Q: What surface of the target does this nanobody cover? The target is the protein ApaG.

Target sequence: MINSPRVCIQVQSVYIEAQSSPDDERYVFAYTVTIRNLGRAPVQLLGRYWLITNGHGRETEVQGEGVVGVQPRIAPGEEYQYTSGAVIETPLGTMQGHYEMIDENGDAFTIDIPVFRLAVPTLIH

Starting nanobody: QLQLVESGGGLVQAGGSMRLSCAASRNTFLAEVGWHRQAPGKQRELVAKIILTLPSYADSVKGRFTISRDNTKNTVYLQMNSLKVEDTAVYYCAARSLLTDDLYWGQGTQVTVSS

Predicted structure:
């Protein structure tokens, strides 16, 4: 039985009030991604694709090499974690996408990033 | 352009304390700020970093060094206690902007620990 590369993606997001300006329709979020290699061989992240959808349904695409300036190689049983940011025009939106990866044999594969919410928390005061 | 300015370095006796500061020249939210050091003839190594509010440390400094940030001053600090001669190095501040992922380096500040 041949095992496919197994990579697990977890994302947490947080609203960054200090960098946001609701009066200017500017809502800044930080998102922290954890990429865990559950397989038996190393993998390397080569690129990323993001689809960002704001509360009005406007979509923005982001595509590029690496993440945070690197193409991390992730050993079996290890993880890579990074934080980056997104700006949307509404207090609510979503992000989703995929990573472009390469296995130990040089064969490319993609890993989906499940959709997650960007949301300004409710404040009482 | 964003610039990082380190301060607080100098000469200190072994067992002493010193606090380094890294100030950003612009009001930019820095998602990740780290202190690296390079001793003569050695490779640059990460000493401590803070991602948002979560600090982490190299094993060689854990329990002796504390990284903290003051967002109102756009400044990150490295408190270094119980200093050892092997902590002697040029200390560099490095930071990554949240929105652009650009990596910035300071010019470095010398820390010399004498026995």
């Amino acid at each position: 039985m041949i095992n496919s590369p197994r990579v697990c993606i977890q994302v947490q997001s947080v609203y960054i009030e200090a960098q946001s300006s609701p009066d200017d329709e500017r809502y800044v979020f930080a998102y922290t991604v954890t990429i865990r290699n559950l397989g038996r061989a190393p993998v390397q992240l080569l690129g990323r694709y993001w689809l960002i959808t704001n509360g009005h349904g406007r979509e923005t695409e982001v595509q590029g090499e690496g993440v945070v300036g690197v193409q991390p190689r992730i050993a079996p049983g290890e993880e890579y974690q990074y934080t980056s940011g997104a700006v949307i025009e509404t207090p609510l939106g979503t992000m989703q996408g995929h990573y472009e990866m390469i296995d130990e044999n040089g064969d490319a594969f993609t890993i989906d990033i499940p959709v997650f919410r960007l949301a300004v928390p409710t404040l009482i005061h | 352009q964003l610039q990082l300015v380190e301060s607080g370095g100098g000469l200190v006796q072994a067992g002493g304390s010193m606090r380094l500061s890294c100030a950003a020249s612009r009001n930019t939210f820095l998602a990740e700020v780290g202190w690296h050091r390079q001793a003569p003839g050695k490779q640059r190594e990460l000493v401590a970093k803070i991602i948002l509010t979560l600090p982490s440390y190299a094993d060689s400094v854990k329990g002796r060094f504390t990284i903290s940030r003051d967002n109102t001053k756009n400044t990150v600090y490295l408190q270094m206690n119980s200093l050892k001669v092997e902590d002697t190095a040029v200390y560099y501040c490095a930071a990554r902007s949240l929105l652009t992922d650009d990596l910035y380096w300071g010019q470095g500040t010398q820390v010399t620990v004498s026995s």

A: It covers a face of beta strands and neighboring loops, from target I16 and Q19 across A30 and the T83 to V87 strand to V68. Every structure and outcome here is a computed prediction, with no laboratory measurement behind it. Numbering runs sequentially along each chain, without an antibody scheme.

Q: True or false: D101V makes the nanobody a weaker binder.

A: True, it is predicted to be weaker. In CDR3, D101 rests against target V68 and hydrogen bonds to S84. Valine's side chain cannot make that bond, which may be why the variant has no reliable placement. The start remains the working design.

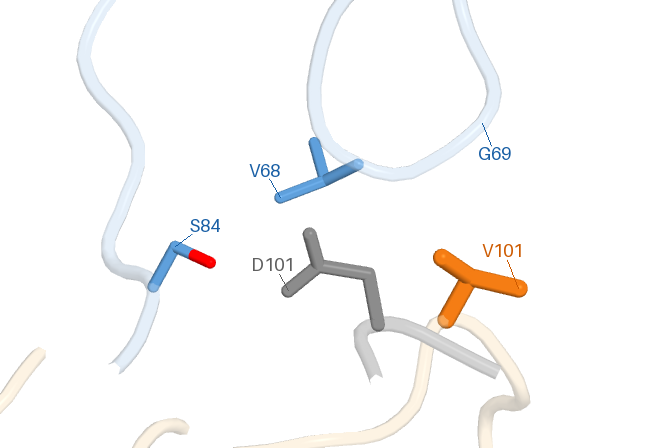
D101V near target V68, G69 and S84, with the old side chain gray, the new one orange and target residues blue. Dashes in these pictures mark polar contacts in a single prediction; a bond that most other predictions lack is treated as absent in the text.

Q: Does L98T/D101T disrupt association with the target?

A: Yes, modelled association suffers. CDR3's L98 lies against target A30, S84 and G85, bonding backbone to backbone with G85. Threonine offers less nonpolar surface there and removes the charge at 101. No clear binding mode emerges, and either mutation could be responsible.

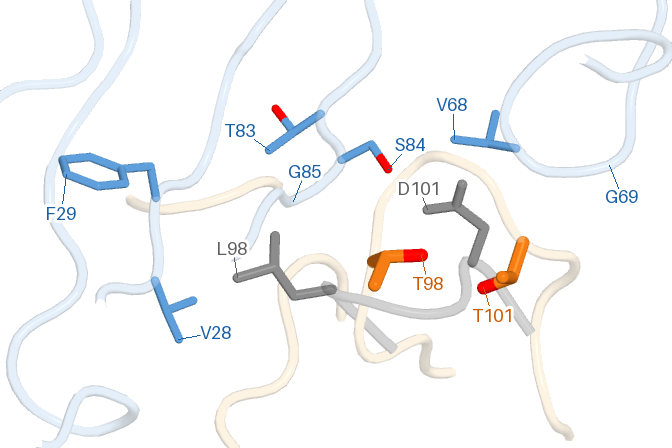
L98T/D101T laid onto the earlier pose, near target V28, V68, S84 and G85.

Q: Sort F29G/R96L into one of three bins: stronger, weaker or unchanged.

A: Weaker, by prediction. CDR1's F29 covers target I16 and Q19, while CDR3's R96 meets target V68 and hydrogen bonds to the T83 backbone. The pair removes both an aromatic ring and a hydrogen bond donor, and the variant's placement is uncertain.

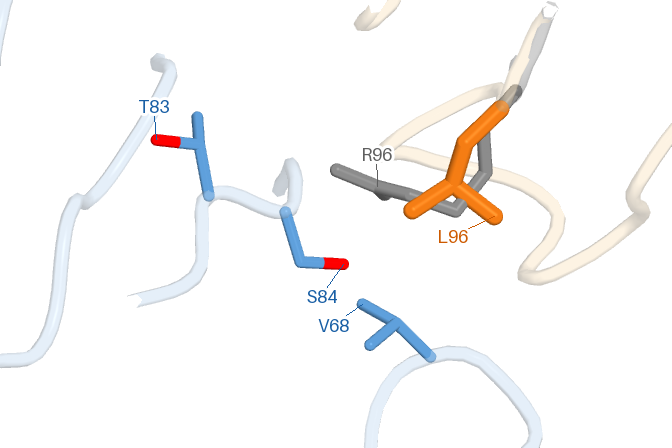
R96L laid onto the earlier pose, near target V68, T83 and S84.

Q: Does L99F leave the target bound more firmly?

A: Yes, more firmly in the model, and this becomes the working design. Phenylalanine keeps this CDR3 position's contacts with target G85, A86 and V87 and also reaches V28, plausibly burying more nonpolar surface. Binder D101 adds contact with target G69, although binder L98 loses its backbone bond.

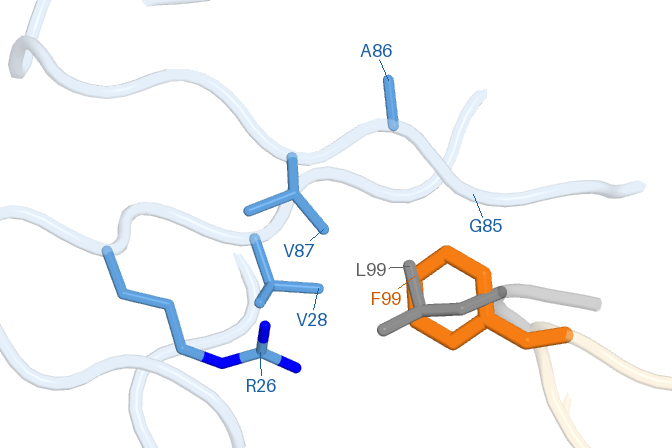
L99F beside target V28, G85, A86 and V87.

Q: Tell me whether F29G/I51V gains or loses affinity.

A: It loses a great deal of predicted affinity. Glycine removes the ring lying on target I16 and Q19, and valine shortens a CDR2 side chain that touches target Q81. Without a dependable pose, the loss cannot be divided between them.

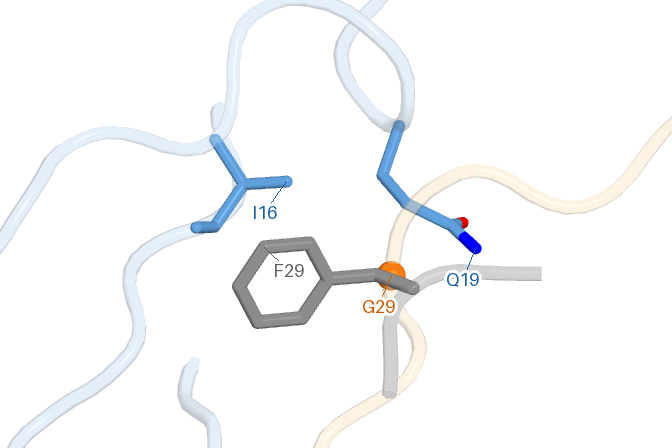
F29G beside target I16 and Q19.

Q: True or false: L54N weakens binding.

A: False, computed binding strengthens, and L54N joins L99F in the working design. In CDR2, L54 only grazes target T32 and Q81, whereas asparagine settles against Q81 and hydrogen bonds to it. An amide seems to suit that polar neighbor. Binder L98 regains its backbone bond to target G85, while binder L52 leaves target A30 and T83.

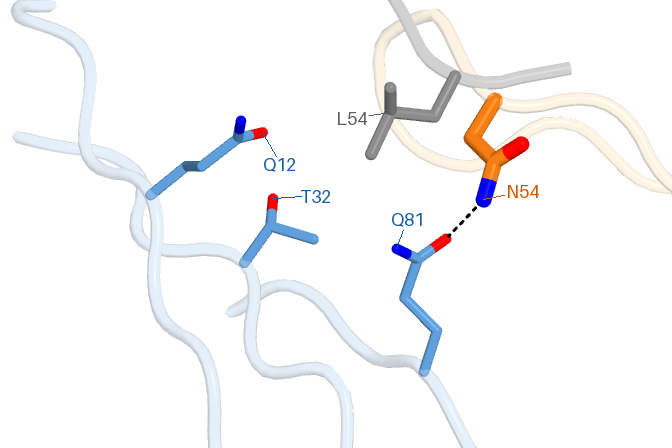
L54N beside target Q12, T32 and Q81.

Q: Does F29G alone disrupt association?

A: Yes, predicted association weakens. Glycine gives up target I16 and only brushes Q19. Hydrogen bonds also disappear between binder N27 and target Q19, and between binder N54 and target Q81, though binder L52 recovers target T83. In this setting, the ring appears to provide useful packing.

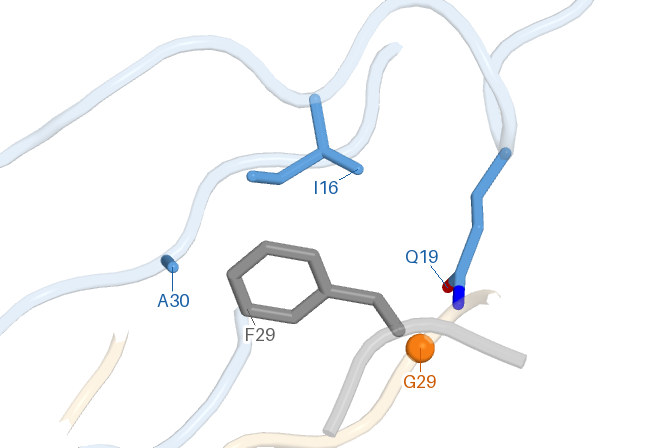
F29G near target I16, Q19 and A30.

Q: Which bin takes N27V/I51V: stronger, weaker or unchanged?

A: Weaker, as modelled. CDR1's N27 has a backbone hydrogen bond with target Q19, but V27 makes no lasting contact. Binder position 51 trades target Q81 and Y82 for T83. Binder L52 regains target A30 and T83, yet binder A31 loses T83 and N54 loses its bond. The missing hydrogen bonds may outweigh the new packing.

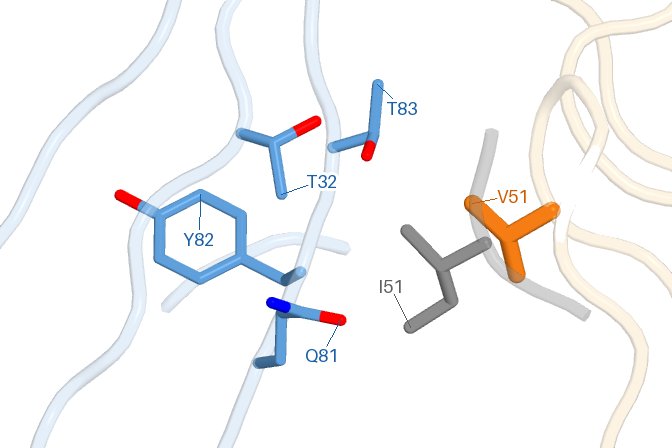
I51V beside target T32, Q81, Y82 and T83.

Q: Does F29G/N54S hold the target more firmly than the working design does?

A: No, the predicted hold is looser. G29 again skims target Q19, and binder N27 loses its bond there. Serine, perhaps too short to reach target Q81, finds no steady partner. Binder L52 returns to target A30 and T83, apparently without making up the difference.

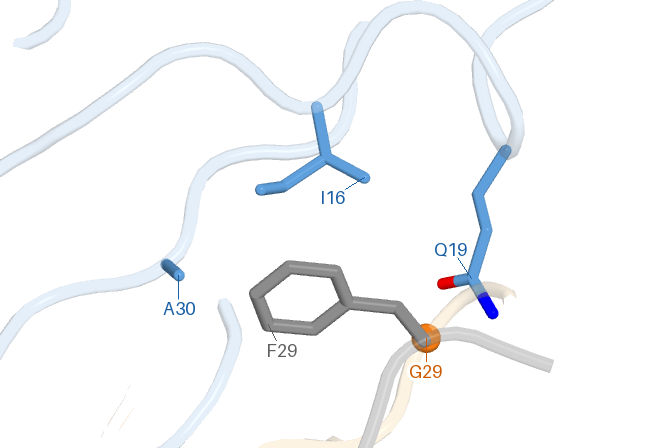
F29G with target I16, Q19 and A30.

Q: Does I51H/R96L gain or lose affinity?

A: Computed affinity drops sharply, and no trustworthy pose remains. Histidine puts a polar ring where isoleucine fits against target Q81 and Y82, and leucine cannot reproduce arginine's bond to the target T83 backbone. Both steps containing R96L fare poorly, but neither isolates it.

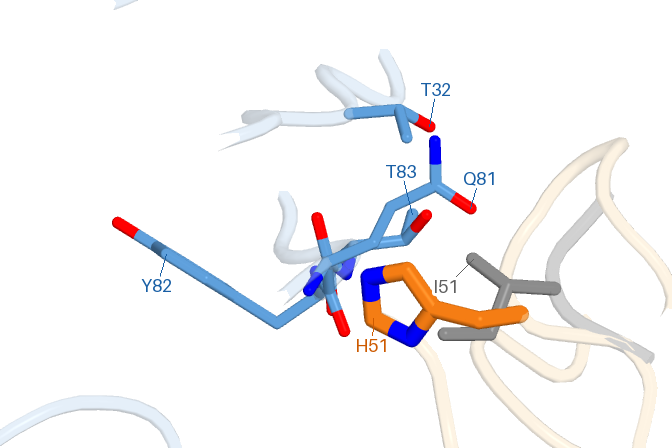
I51H laid onto the earlier pose, near target Q81, Y82 and T83.

Q: True or false: I51V/F99L makes a weaker binder.

A: False, it is predicted to be stronger. V51 gives up target Q81 and Y82 and just grazes T83, while L99 releases target V28 but keeps G85 through V87. Binder L52 now meets target A30 and T83, and binder D101 bonds to target S84. The binder's N27 and N54 hydrogen bonds and A31 contact are lost.

The smaller side chains may together let the loops seat differently. Since L99F helps earlier, the preference at 99 may depend on its surroundings. The working design is now the start plus I51V/L54N.

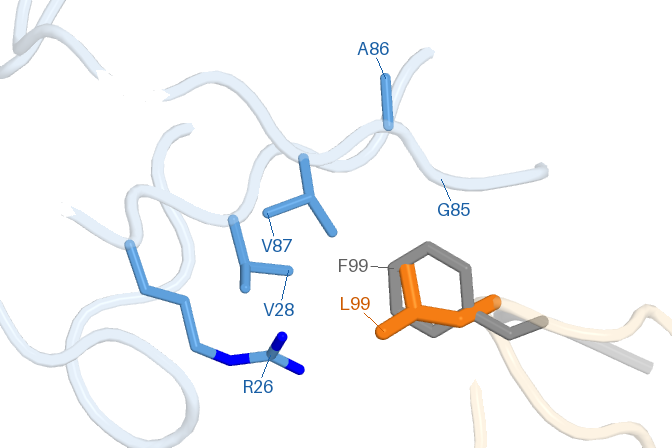
F99L beside target V28, G85, A86 and V87.

Q: Does F29G/S97D disrupt association?

A: No, modelled association improves, and both mutations are carried forward. G29 hardly reaches target Q19, and CDR3 position 97 has no steady target contact as either serine or aspartate. The gains lie next door: binder T28 hydrogen bonds to target Q19, and binder L98 adds a backbone bond to target S84. The effect may come through loop shape. F29G alone hurts an earlier design, but that background differs, so S97D cannot be given sole credit.

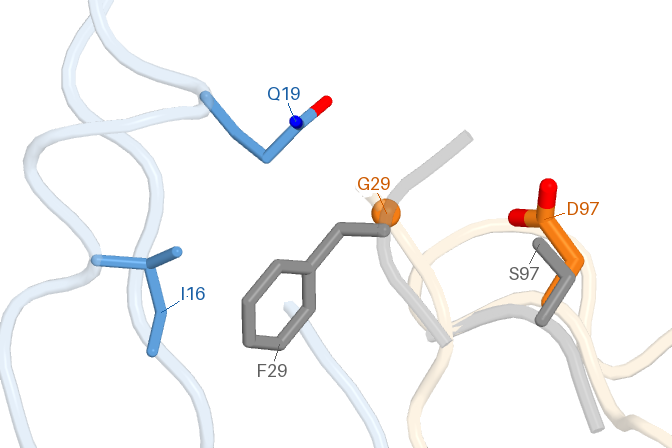
F29G/S97D with target I16 and Q19.

Q: Sort L52F/R96S: stronger, weaker or unchanged.

A: Much weaker in the prediction, with no settled pose. CDR2's L52 fits against target A30 and T83, where phenylalanine may be too bulky. Serine at 96 lacks arginine's reach toward target V68 and the T83 backbone. Either could account for the loss.

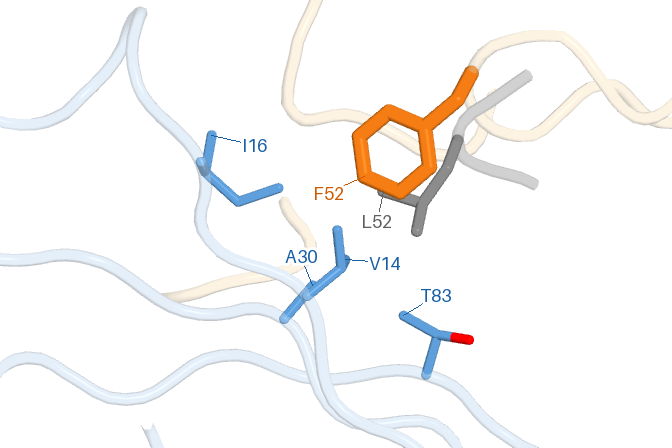
L52F laid onto the earlier pose, near target V14, I16, A30 and T83.

Q: Is the target bound more firmly with G29R/L99Y?

A: No, far less firmly, according to the model. Arginine puts a long, charged chain near target Q19 and reduces backbone freedom. Tyrosine brings a ring and a hydroxyl to leucine's place on target G85 through V87. Phenylalanine is accepted there earlier, so ring size alone is a doubtful explanation, and there is no reliable pose to settle it.

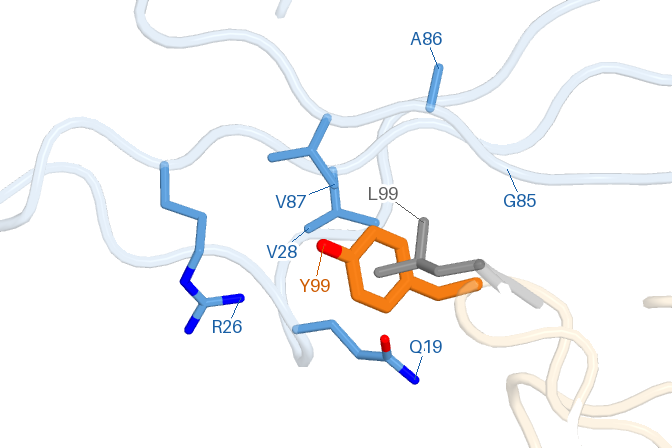
L99Y near target R26, V28, G85, A86 and V87.

Q: Tell me whether L98Q gains or loses affinity.

A: It loses heavily in predicted affinity and cannot be placed with confidence. L98 nestles against target A30, S84 and G85 while its backbone bonds to the last two. Glutamine could offer the same backbone groups, so the likely trouble is burying a polar amide where leucine fits.

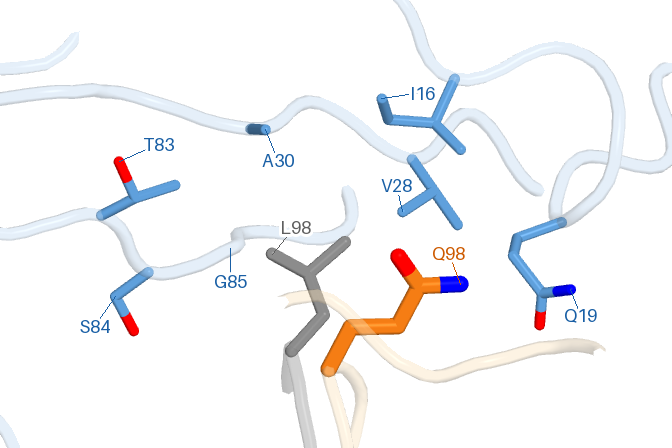
L98Q laid onto the earlier pose, near target V28, A30, S84 and G85.

Q: True or false: L52D weakens binding.

A: True, and the computed loss is large. Leucine covers target A30 and T83, but aspartate ends up against I16 as the nanobody shifts. Binder T28 loses its bond to target Q19, and binder L98 its packing against target G85. The cost of stripping water from a charge probably makes aspartate a poor match for leucine's patch.

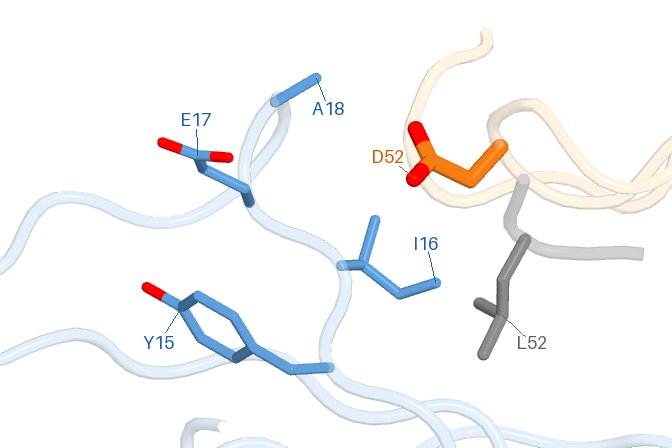
L52D with the old binder laid onto the new pose, near target Y15, I16, E17 and A18.

Q: Does T28I disrupt association?

A: No, predicted association is about the same, and the working design keeps T28. Isoleucine lacks the hydroxyl that can bond to target Q19 and finds no stable contact. Its CDR1 neighbors seem to compensate: N27 bonds to target Q19, and binder L30 covers target I16 and Q19. Meanwhile, binder L52 loses target T83, and binder L98 loses packing with target A30 and G85.

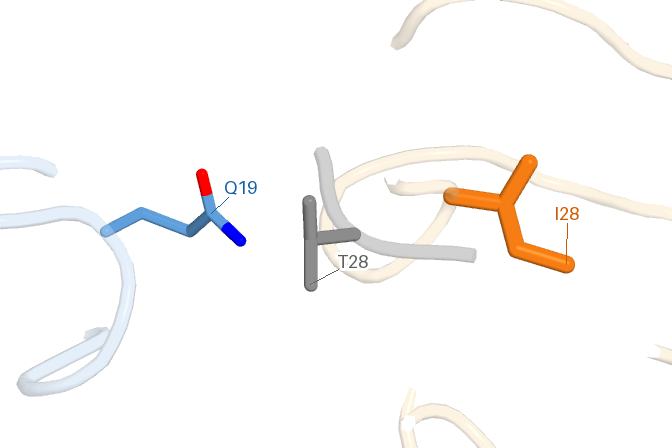
T28I beside target Q19.

Q: Which design ranks best overall?

A: The one carrying F29G/I51V/L54N/S97D, with leucine back at 99. It is predicted to bind far better than the start, and its interface is modelled with confidence.

Final sequence: QLQLVESGGGLVQAGGSMRLSCAASRNTGLAEVGWHRQAPGKQRELVAKIVLTNPSYADSVKGRFTISRDNTKNTVYLQMNSLKVEDTAVYYCAARDLLTDDLYWGQGTQVTVSS

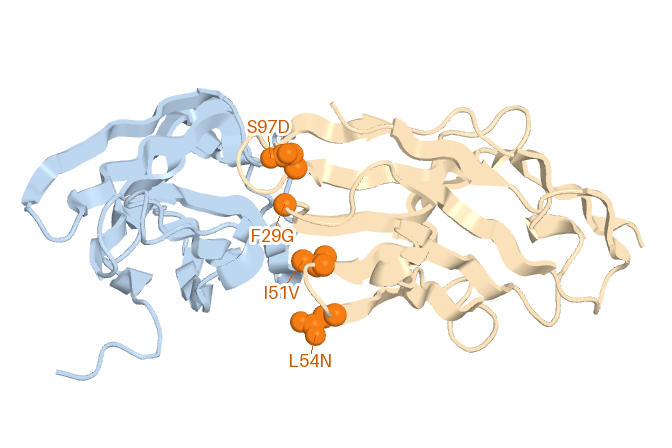
The whole final complex, with ApaG pale blue, the nanobody pale orange and the side chains that differ from the start as orange spheres.

Q: What does this target want from a binder?

A: The predictions favor a CDR3 laid along the target's T83 to V87 strand. Leucine at binder 98 supplies nonpolar packing and backbone hydrogen bonds, and position 99 takes a hydrophobic side chain, leucine or phenylalanine depending on context. On either side, binder R96 and D101 both lean on target V68 and bond to the T83 backbone and S84, respectively. CDR2 contributes leucine at 52 against target A30 and T83. CDR1 is more adaptable, reaching target Q19 through T28 or its neighbors.

They disfavor glutamine at binder 98, aspartate at 52 and valine at 101, and every pair that replaces R96 does worse. Mutations at binder 29, 51 and 99 are best judged in combination, since what the predictions favor there varies with the rest of the design.